# Designing a minibinder for thymidylate kinase

The target is a eukaryotic thymidylate kinase.

Target sequence: MAQQQARGAFIVFEGADRAGKSTQCQMLVEHLQAQGVAAELWRFPDRTTPIGKMINSYLTSQSDIDDAAVHLLFSANRWEKREELLRKLHEGTTLVVDRYAYSGVAFTAAKGLPGLDRAWCMAPDAGLPAPDAVFFLCLTVEQAAARGGYGEERYEKDEFQRKVLDQFHAMRGSSWRVVDASQSIDAIQQQLREQAAAVVARCQRGTSPVGKLWEGAQAGAGAPLSEINQ

Starting binder: GDEDDEEDEKEMEKLAAQIFKALRMEAKQDPFNLSDELIKLINDIRRKLDKVSSKQFRMLEKHMGSMKLGYFIDNVLSDVPEDDD

Structure prediction before any mutation:
């Protein structure tokens, strides 16, 4: 009989511009803790690690790092946390993670730089732990524009945001839940709590081992739209 | 003309400095518990970014690097609620 071991859930939040993702992450962790679930809030990049300090130096100064190299540093930042992430899950701690490999891939690939296509951008993260659920908070570029003003000549910004959104959708898999971010904060949170509770319960039963990126239908396959409204 | 471009360049240089200031402040804080001072700075930057032209945006990118500007927009601005104004 295969070993069946209770574990925490690995839940990732992704989202495009102005989706309110951080607020939803915090509210979900607080809710789980209030329900007696061991839960922690994580984020990527983690700027406190050795690689994270290099990323932070890059981000806070006018000195540059090559775009491909910086992409690899963001991936390395996820790898350096892998053992702690797995240990926490196997100890029974649920992790609610604000951004993960999908953000890293989407933003680099959307820039359209020579040689940095989506396959190249994905490859460094292959083999990292796969989330049990990805909550993708989505506004259309038009909805995001309506909430925040654009300058008259900002068509390049709209186009880039659409490319980022396209990259996220290209990575959708069966663990993804696309959430309409135009709903109220409370309505979104109620949906998230219901879905997260189901994921936590499944992981506590110990019948679902932690998966690995990019196994299964990670590239080119999205969840049916009917799952978005759950 | 050239005088307008020079003024835009100086304005975008100032905006880039504000964005780097916000990035340095954010680096020293818990990203899930930012100070009121930083939140106000981020919202001031947001209002300025909402008004820049495509030409000005490209100038800003040259001052910062597109990856750093992209990080700020997608990882700092997106995580901070808009204020009432």
């Amino acid at each position: 009989m295969a070993q069946q071991q209770a574990r925490g859930a690995f839940i990732v939040f992704e989202g495009a511009d102005r989706a309110g993702k951080s607020t939803q992450c915090q509210m979900l962790v607080e809710h789980l803790q209030a329900q007696g679930v061991a839960a922690e809030l994580w984020r990527f990049p983690d700027r406190t690690t050795p690689i994270g300090k290099m990323i932070n130096s890059y981000l806070t100064s006018q000195s540059d790092i090559d775009d491909a190299a910086v992409h690899l540093l963001f991936s390395a930042n996820r790898w350096e946390k892998r053992e702690e992430l797995l240990r926490k899950l196997h100890e029974g701690t649920t992790l609610v993670v604000d951004r993960y490999a999908y953000s890293g891939v989407a933003f680099t690939a959307a820039k359209g730089l020579p040689g940095l296509d989506r396959a190249w951008c994905m490859a460094p993260d292959a083999g990292l732990p796969a989330p049990d659920a990805v909550f993708f908070l989505c506004l259309t570029v038009e909805q995001a524009a309506a909430r925040g003003g654009y300058g008259e000549e900002r068509y390049e910004k709209d186009e880039f945001q659409r490319k980022v959104l396209d990259q996220f959708h290209a990575m959708r898999g069966s663990s993804w839940r696309v959430v309409d971010a135009s709903q109220s904060i409370d309505a979104i949170q109620q949906q998230l709590r219901e879905q997260a509770a189901a994921v936590v319960a499944r992981c506590q039963r110990g019948t679902s081992p932690v998966g690995k990126l990019w196994e299964g239908a990670q590239a080119g396959a999205g969840a049916p739209l009917s799952e978005i409204n759950q | 003309g050239d005088e307008d471009d020079e003024e835009d360049e100086k304005e975008m240089e100032k905006l880039a400095a504000q964005i780097f200031k916000a990035l340095r402040m954010e680096a020293k804080q818990d990203p899930f518990n930012l100070s009121d001072e930083l939140i106000k700075l981020i919202n001031d930057i947001r209002r300025k970014l909402d008004k820049v032209s495509s030409k000005q945006f490209r100038m800003l990118e040259k001052h910062m690097g597109s990856m750093k500007l992209g990080y700020f927009i997608d990882n700092v601005l997106s995580d901070v609620p808009e204020d009432d104004d």

All structures and binding effects described here are predicted by computation, with none measured in a laboratory.

## The binder's fourth and first helices

What happens when binder Ser78, which touches target Asp17 and hydrogen-bonds to Arg99, is swapped to Leu? The swap is predicted to be damaging, and the starting design stays. Leucine only grazes the target's loops, probably a poor exchange for the hydroxyl's bond.

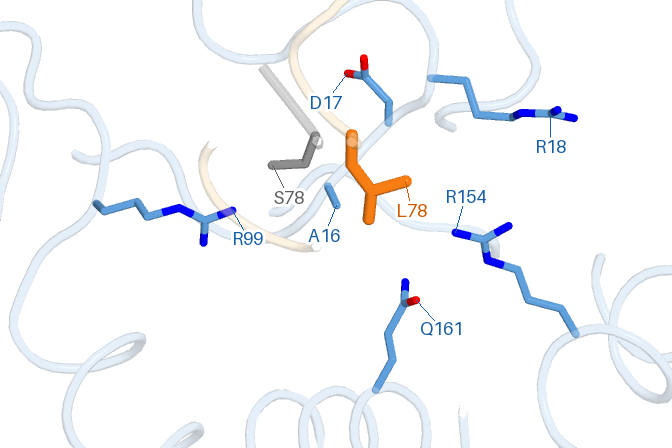
Ser78 to Leu near target Asp17 and Arg99, with the old side chain gray, the new one orange and target residues blue. Only one of the repeated predictions is pictured each time, with dashes for its possible hydrogen bonds; only those that persist from model to model count as bonds in the text.

How does Phe20 to Gln fare in the binder's first helix, where the ring rests on target Thr60 and Ser61? It scores above the start and becomes the best design so far. Glutamine hydrogen-bonds to the target's Leu59 backbone, suggesting that this edge suits a polar group. Binder Asp50 also gains a salt bridge to target Lys157.

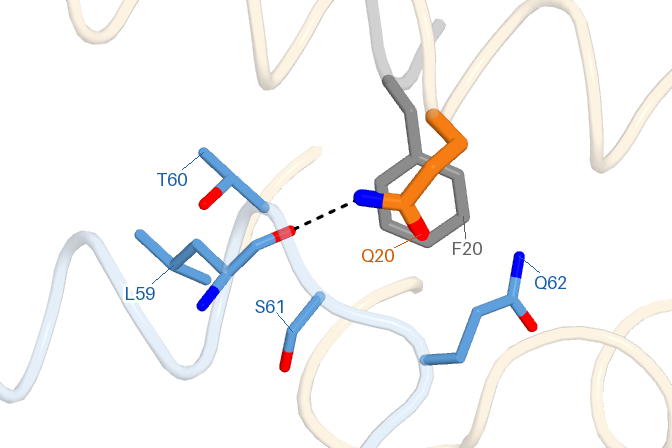
Phe20 to Gln beside target Leu59, Thr60 and Ser61.

What about Phe32 to Leu with Tyr71 to Val? The binder's phenylalanine lies against target Leu41, Arg43 and their neighbors, while its tyrosine packs against Pro45, Leu59, Phe74 and Phe107 and bonds to Arg47. This candidate scores far below the best design so far. Leucine retains only Leu41, and valine loses Pro45 and Arg47. Either smaller side chain may leave its site underfilled.

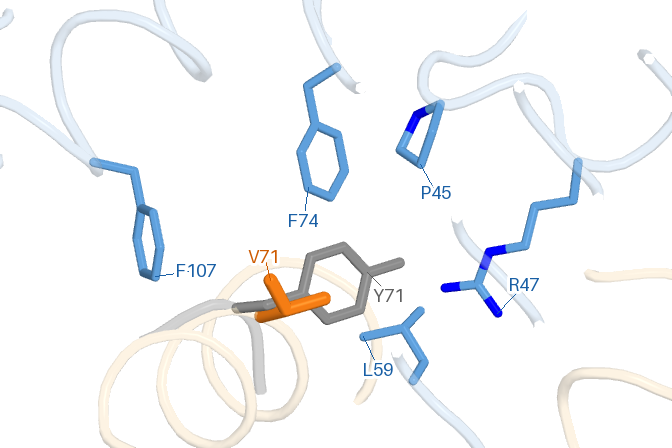
Tyr71 to Val among target Pro45, Arg47, Leu59 and Phe74.

What follows from Glu26 to Thr and Met67 to Phe, replacing the binder's salt bridge to target Arg47 and its packing around Val70, Phe107 and Lys111? The pair is predicted to be very damaging and is dropped. Threonine still hydrogen-bonds to Arg47, and the ring reaches target Tyr58 and Phe74, but the binder shifts. Lost charge pairing or added bulk could be responsible.

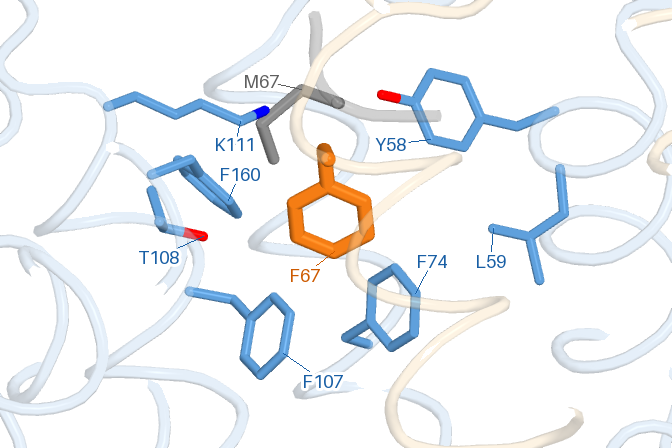
Met67 to Phe near target Tyr58, Phe74, Phe107 and Lys111.

## Loops and the edges of the interface

What does Glu82 to Pro do in the binder's tail, where glutamate forms a salt bridge with target Arg18? It is predicted to be tolerated, scoring about level, and is not adopted. Proline still leans on Arg18, so the charge pair seems dispensable.

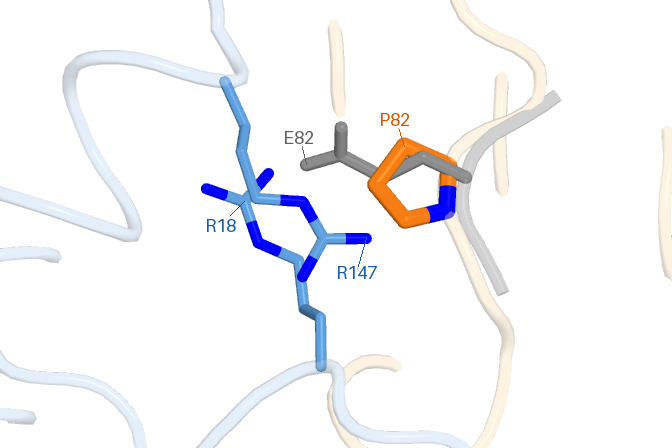
Glu82 to Pro near target Arg18 and Arg147.

How do binder Val52 to Gln and Gly70 to Asn fare together? Valine grazes target Tyr155 and Glu156, and glycine skims Phe107, Lys111 and Phe160. The candidate scores far below the best design so far. Its placement is too uncertain to read contacts from, though crowding at position 70 is one possibility.

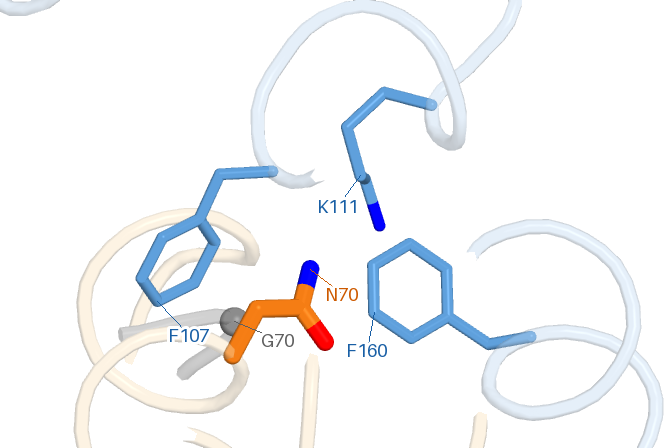
Gly70 to Asn near target Phe107, Lys111 and Phe160.

What if that lightly touching binder Val52 alone is swapped, this time to Tyr? The change is predicted to be damaging and is set aside. Tyrosine finds no lasting partner, and binder Phe32 and Leu49 lose some packing, hinting at a disturbed fit.

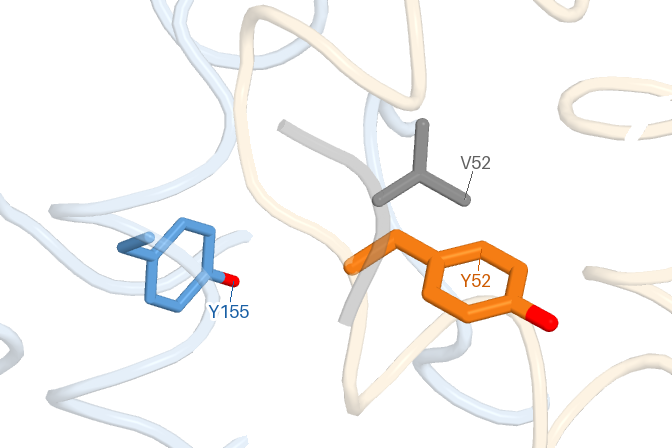
Val52 to Tyr near target Tyr155.

What comes of Ala27 to Pro, where the binder's first helix brushes target Arg47, Asn56 and Thr60? It scores below the best design so far. Proline makes no stable contact and, lacking a backbone NH, may distort the helix.

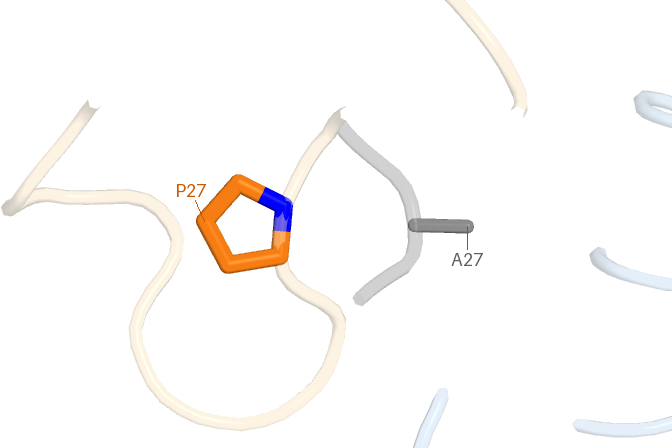
Ala27 to Pro, with the old binder overlaid on the new pose and no target residue near enough to draw.

## Around the fourth helix

What is the effect of binder Ile73 to Gln with Asp74 to Gln? Isoleucine packs against target Lys157, Phe160 and Gln161, while aspartate touches Val164 and bonds through its backbone to Arg99. The pair is predicted to be severely damaging and is discarded. The binder moves and both glutamines largely disengage, perhaps because amides suit this hydrophobic patch poorly.

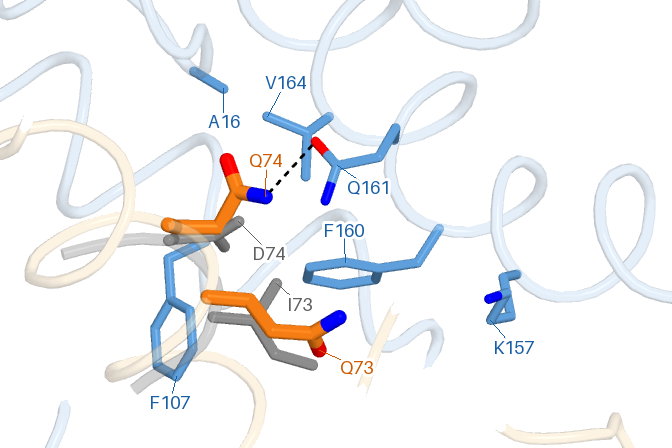
Ile73 to Gln and Asp74 to Gln near target Lys157, Phe160 and Val164.

How about binder Asp50 to Arg, at the salt bridge to target Lys157, with Met67 to Asp, beside target Asp67, Val70 and Phe107? This candidate falls far below the best design so far. The binder shifts, and arginine barely reaches the target. The new aspartate pairs with Lys111 but sits near the target's own Asp67, so repulsion may compound the lost bridge and packing.

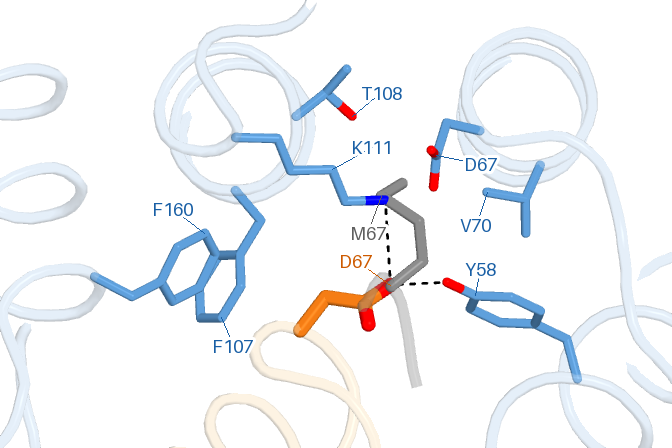
Met67 to Asp among target Asp67, Val70, Phe107 and Lys111.

What happens with binder Ala27 to Tyr and Lys68 to Phe? Alanine barely meets the target near Arg47, whereas lysine packs against Tyr58 and Leu59 and bonds to the backbones of Tyr58 and Ser61. The predicted damage is large, and neither swap is kept. Both rings find packing, but the lysine's hydrogen bonds vanish, which may be the greater cost.

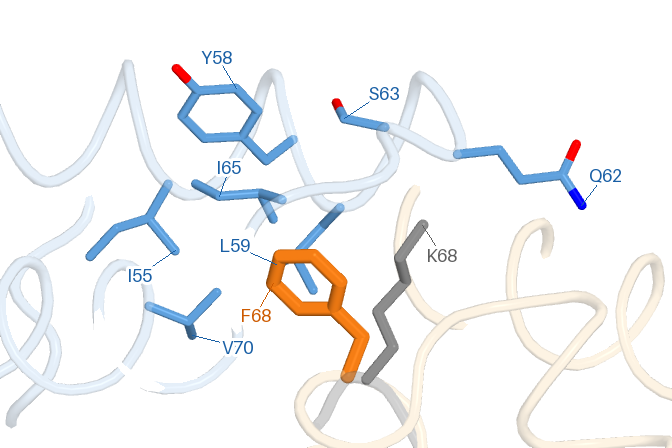
Lys68 to Phe near target Tyr58, Leu59, Ile65 and Val70.

How does the binder respond to Phe32 to Trp, against target Leu41 and Arg43, together with Asp74 to Phe, beside Arg99 and Val164? The pair is predicted to be advantageous and becomes the best design so far. Tryptophan covers much the same surface as before. Phenylalanine keeps the backbone bond to Arg99 and adds packing with that residue, Ser103, Phe107 and Phe168. Filling this largely hydrophobic pocket plausibly helps, though neither swap is tested alone.

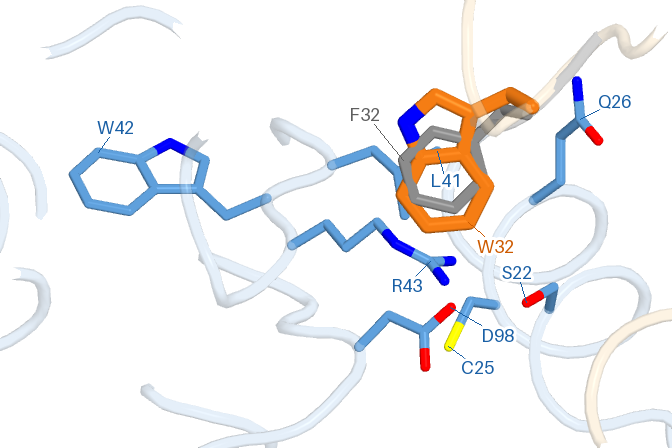
Phe32 to Trp near target Gln26, Leu41, Arg43 and Asp98.

What about Gly70 to Asp by itself, where the binder passes lightly over target Phe107 and Phe160? It scores far below the best design so far and is dropped. Aspartate gains a salt bridge to Lys111, yet contacts elsewhere disappear. Together with the asparagine candidate, this suggests little room for a polar side chain between the rings.

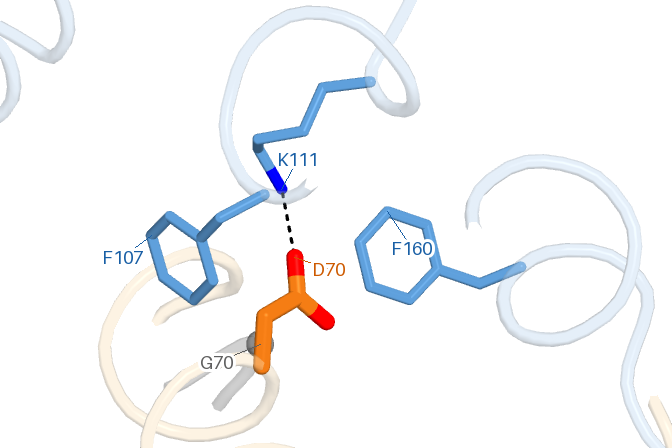
Gly70 to Asp near target Phe107, Lys111 and Phe160.

What does Asp79 to Phe do, given that this binder aspartate pairs with target Lys21, Arg43 and Arg99 but lies near Asp98? The swap is predicted to be damaging and is not kept. The ring merely rests on Arg43, and the lost salt bridges probably outweigh any relief from repulsion.

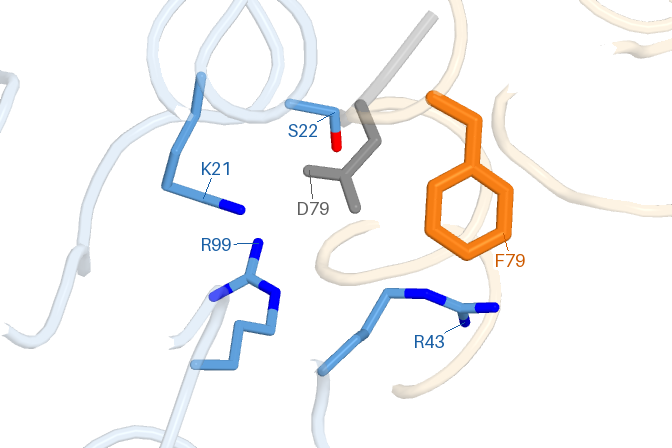
Asp79 to Phe among target Lys21, Arg43 and Arg99.

## Across the binder's helices

How do binder Gln20 to Phe and Met67 to Glu fare? Glutamine bonds to the target's Leu59 backbone, and methionine touches Asp67, Val70 and Phe107. The candidate scores below the best design so far. The restored ring meets Gln62 without that bond. Glutamate pairs with Lys111 but, like aspartate earlier, loses Phe107 and approaches the target's acidic Asp67. Either swap could contribute.

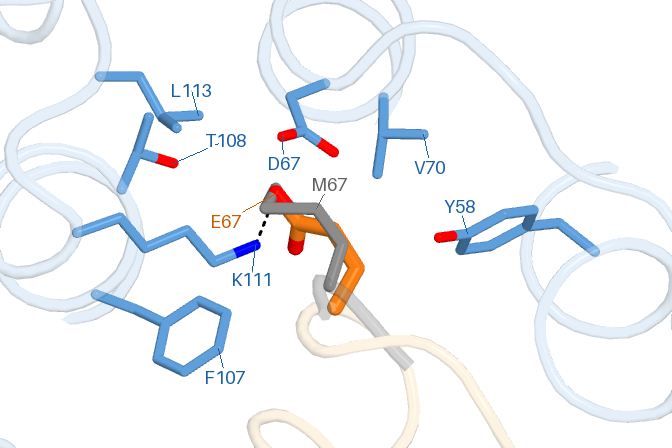
Met67 to Glu near target Tyr58, Asp67, Val70 and Lys111.

What results from binder Asp50 to Ile and Ser54 to Asp, at the links to target Lys157 and Glu156 respectively? The prediction is damaging, so both are left behind. Isoleucine touches Gly148 instead of forming a salt bridge, and the new aspartate faces Glu156, likely turning a hydrogen bond into repulsion.

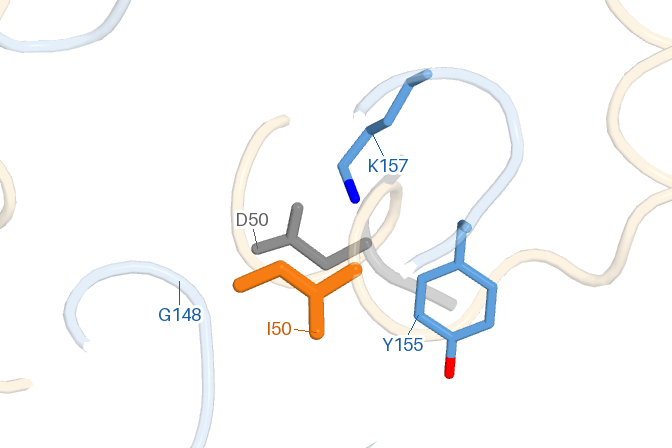
Asp50 to Ile near target Gly148, Tyr155 and Lys157.

What about binder Ile73 to His, against target Lys157, Phe160 and Gln161, with Ser78 to Gln, at Asp17 and Arg99? This pair scores below the best design so far. Histidine bonds to Gln161 but gives up the other packing. Glutamine touches Ala16 and Asp17 and, like leucine earlier, misses Arg99. Either loss might explain the drop.

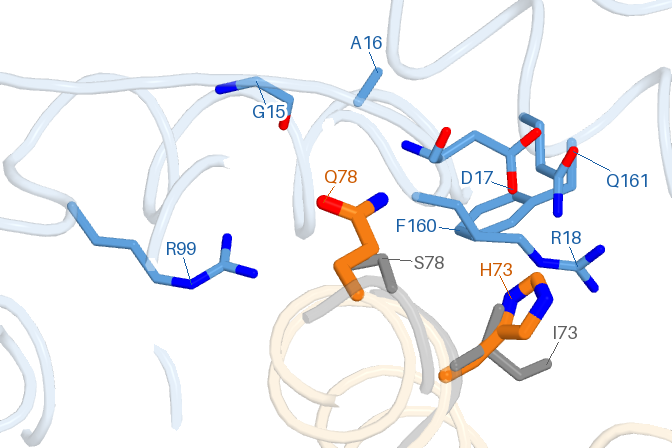
Ile73 to His and Ser78 to Gln near target Asp17, Arg99, Phe160 and Gln161.

How do binder Gln56 to Met and Asn75 to Tyr fare, when glutamine has no stable target contact and asparagine only skims Arg43, Pro45 and Arg99? The pair is predicted to be advantageous and is carried forward. Methionine also stays clear, while tyrosine packs against target Pro45, Phe74, Arg99, Ser103 and Phe107. Filling that space is a likely reason, although the swaps are not separated. Binder Gln20 loses its bond to Leu59, so that bond appears optional.

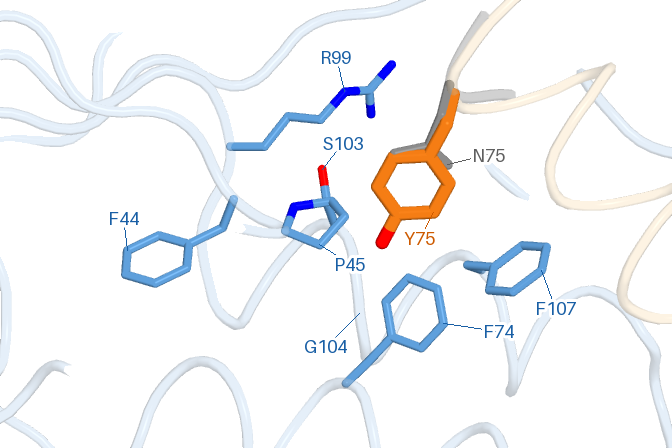
Asn75 to Tyr among target Pro45, Phe74, Arg99 and Phe107.

## What the target favors

The best design overall carries Phe20 to Gln, Phe32 to Trp, Gln56 to Met, Asp74 to Phe and Asn75 to Tyr. It scores far above the start, with a confidently predicted interface.

Final binder: GDEDDEEDEKEMEKLAAQIQKALRMEAKQDPWNLSDELIKLINDIRRKLDKVSSKMFRMLEKHMGSMKLGYFIFYVLSDVPEDDD

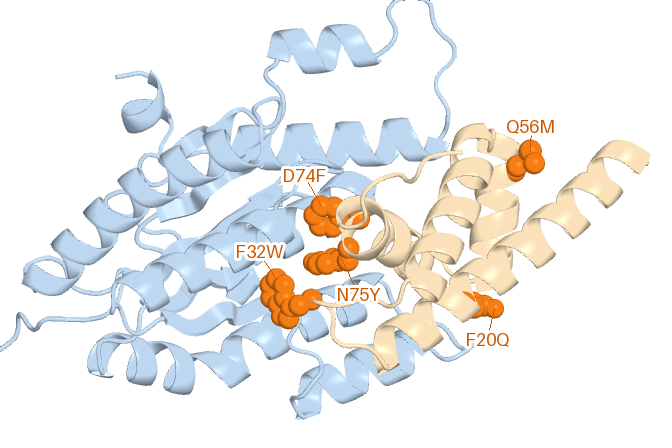
The final complex, with the target pale blue, the binder pale orange and changed side chains as orange spheres.

The predictions favor a fourth helix rich in aromatic rings, with binder Tyr71, Phe74 and Tyr75 covering the target surface around Leu59, Phe74 and Phe107. Hydrophobic Met67 and Ile73 flank them, and a large ring at binder position 32 lies against target Leu41 and Arg43. Much of this evidence comes from paired swaps, so individual contributions remain uncertain.

Around that core, the predictions favor binder Asp79 facing the target's basic cluster, Asp50 facing Lys157, Glu26 facing Arg47, and Lys68 bonding to the target's backbone. They also prefer glutamine over phenylalanine at binder position 20, serine at 54 and 78, and glycine at 70. They disfavor proline within the first helix, bulk at binder position 52, acids beside target Asp67 or Glu156, and new salt bridges gained at the expense of fit.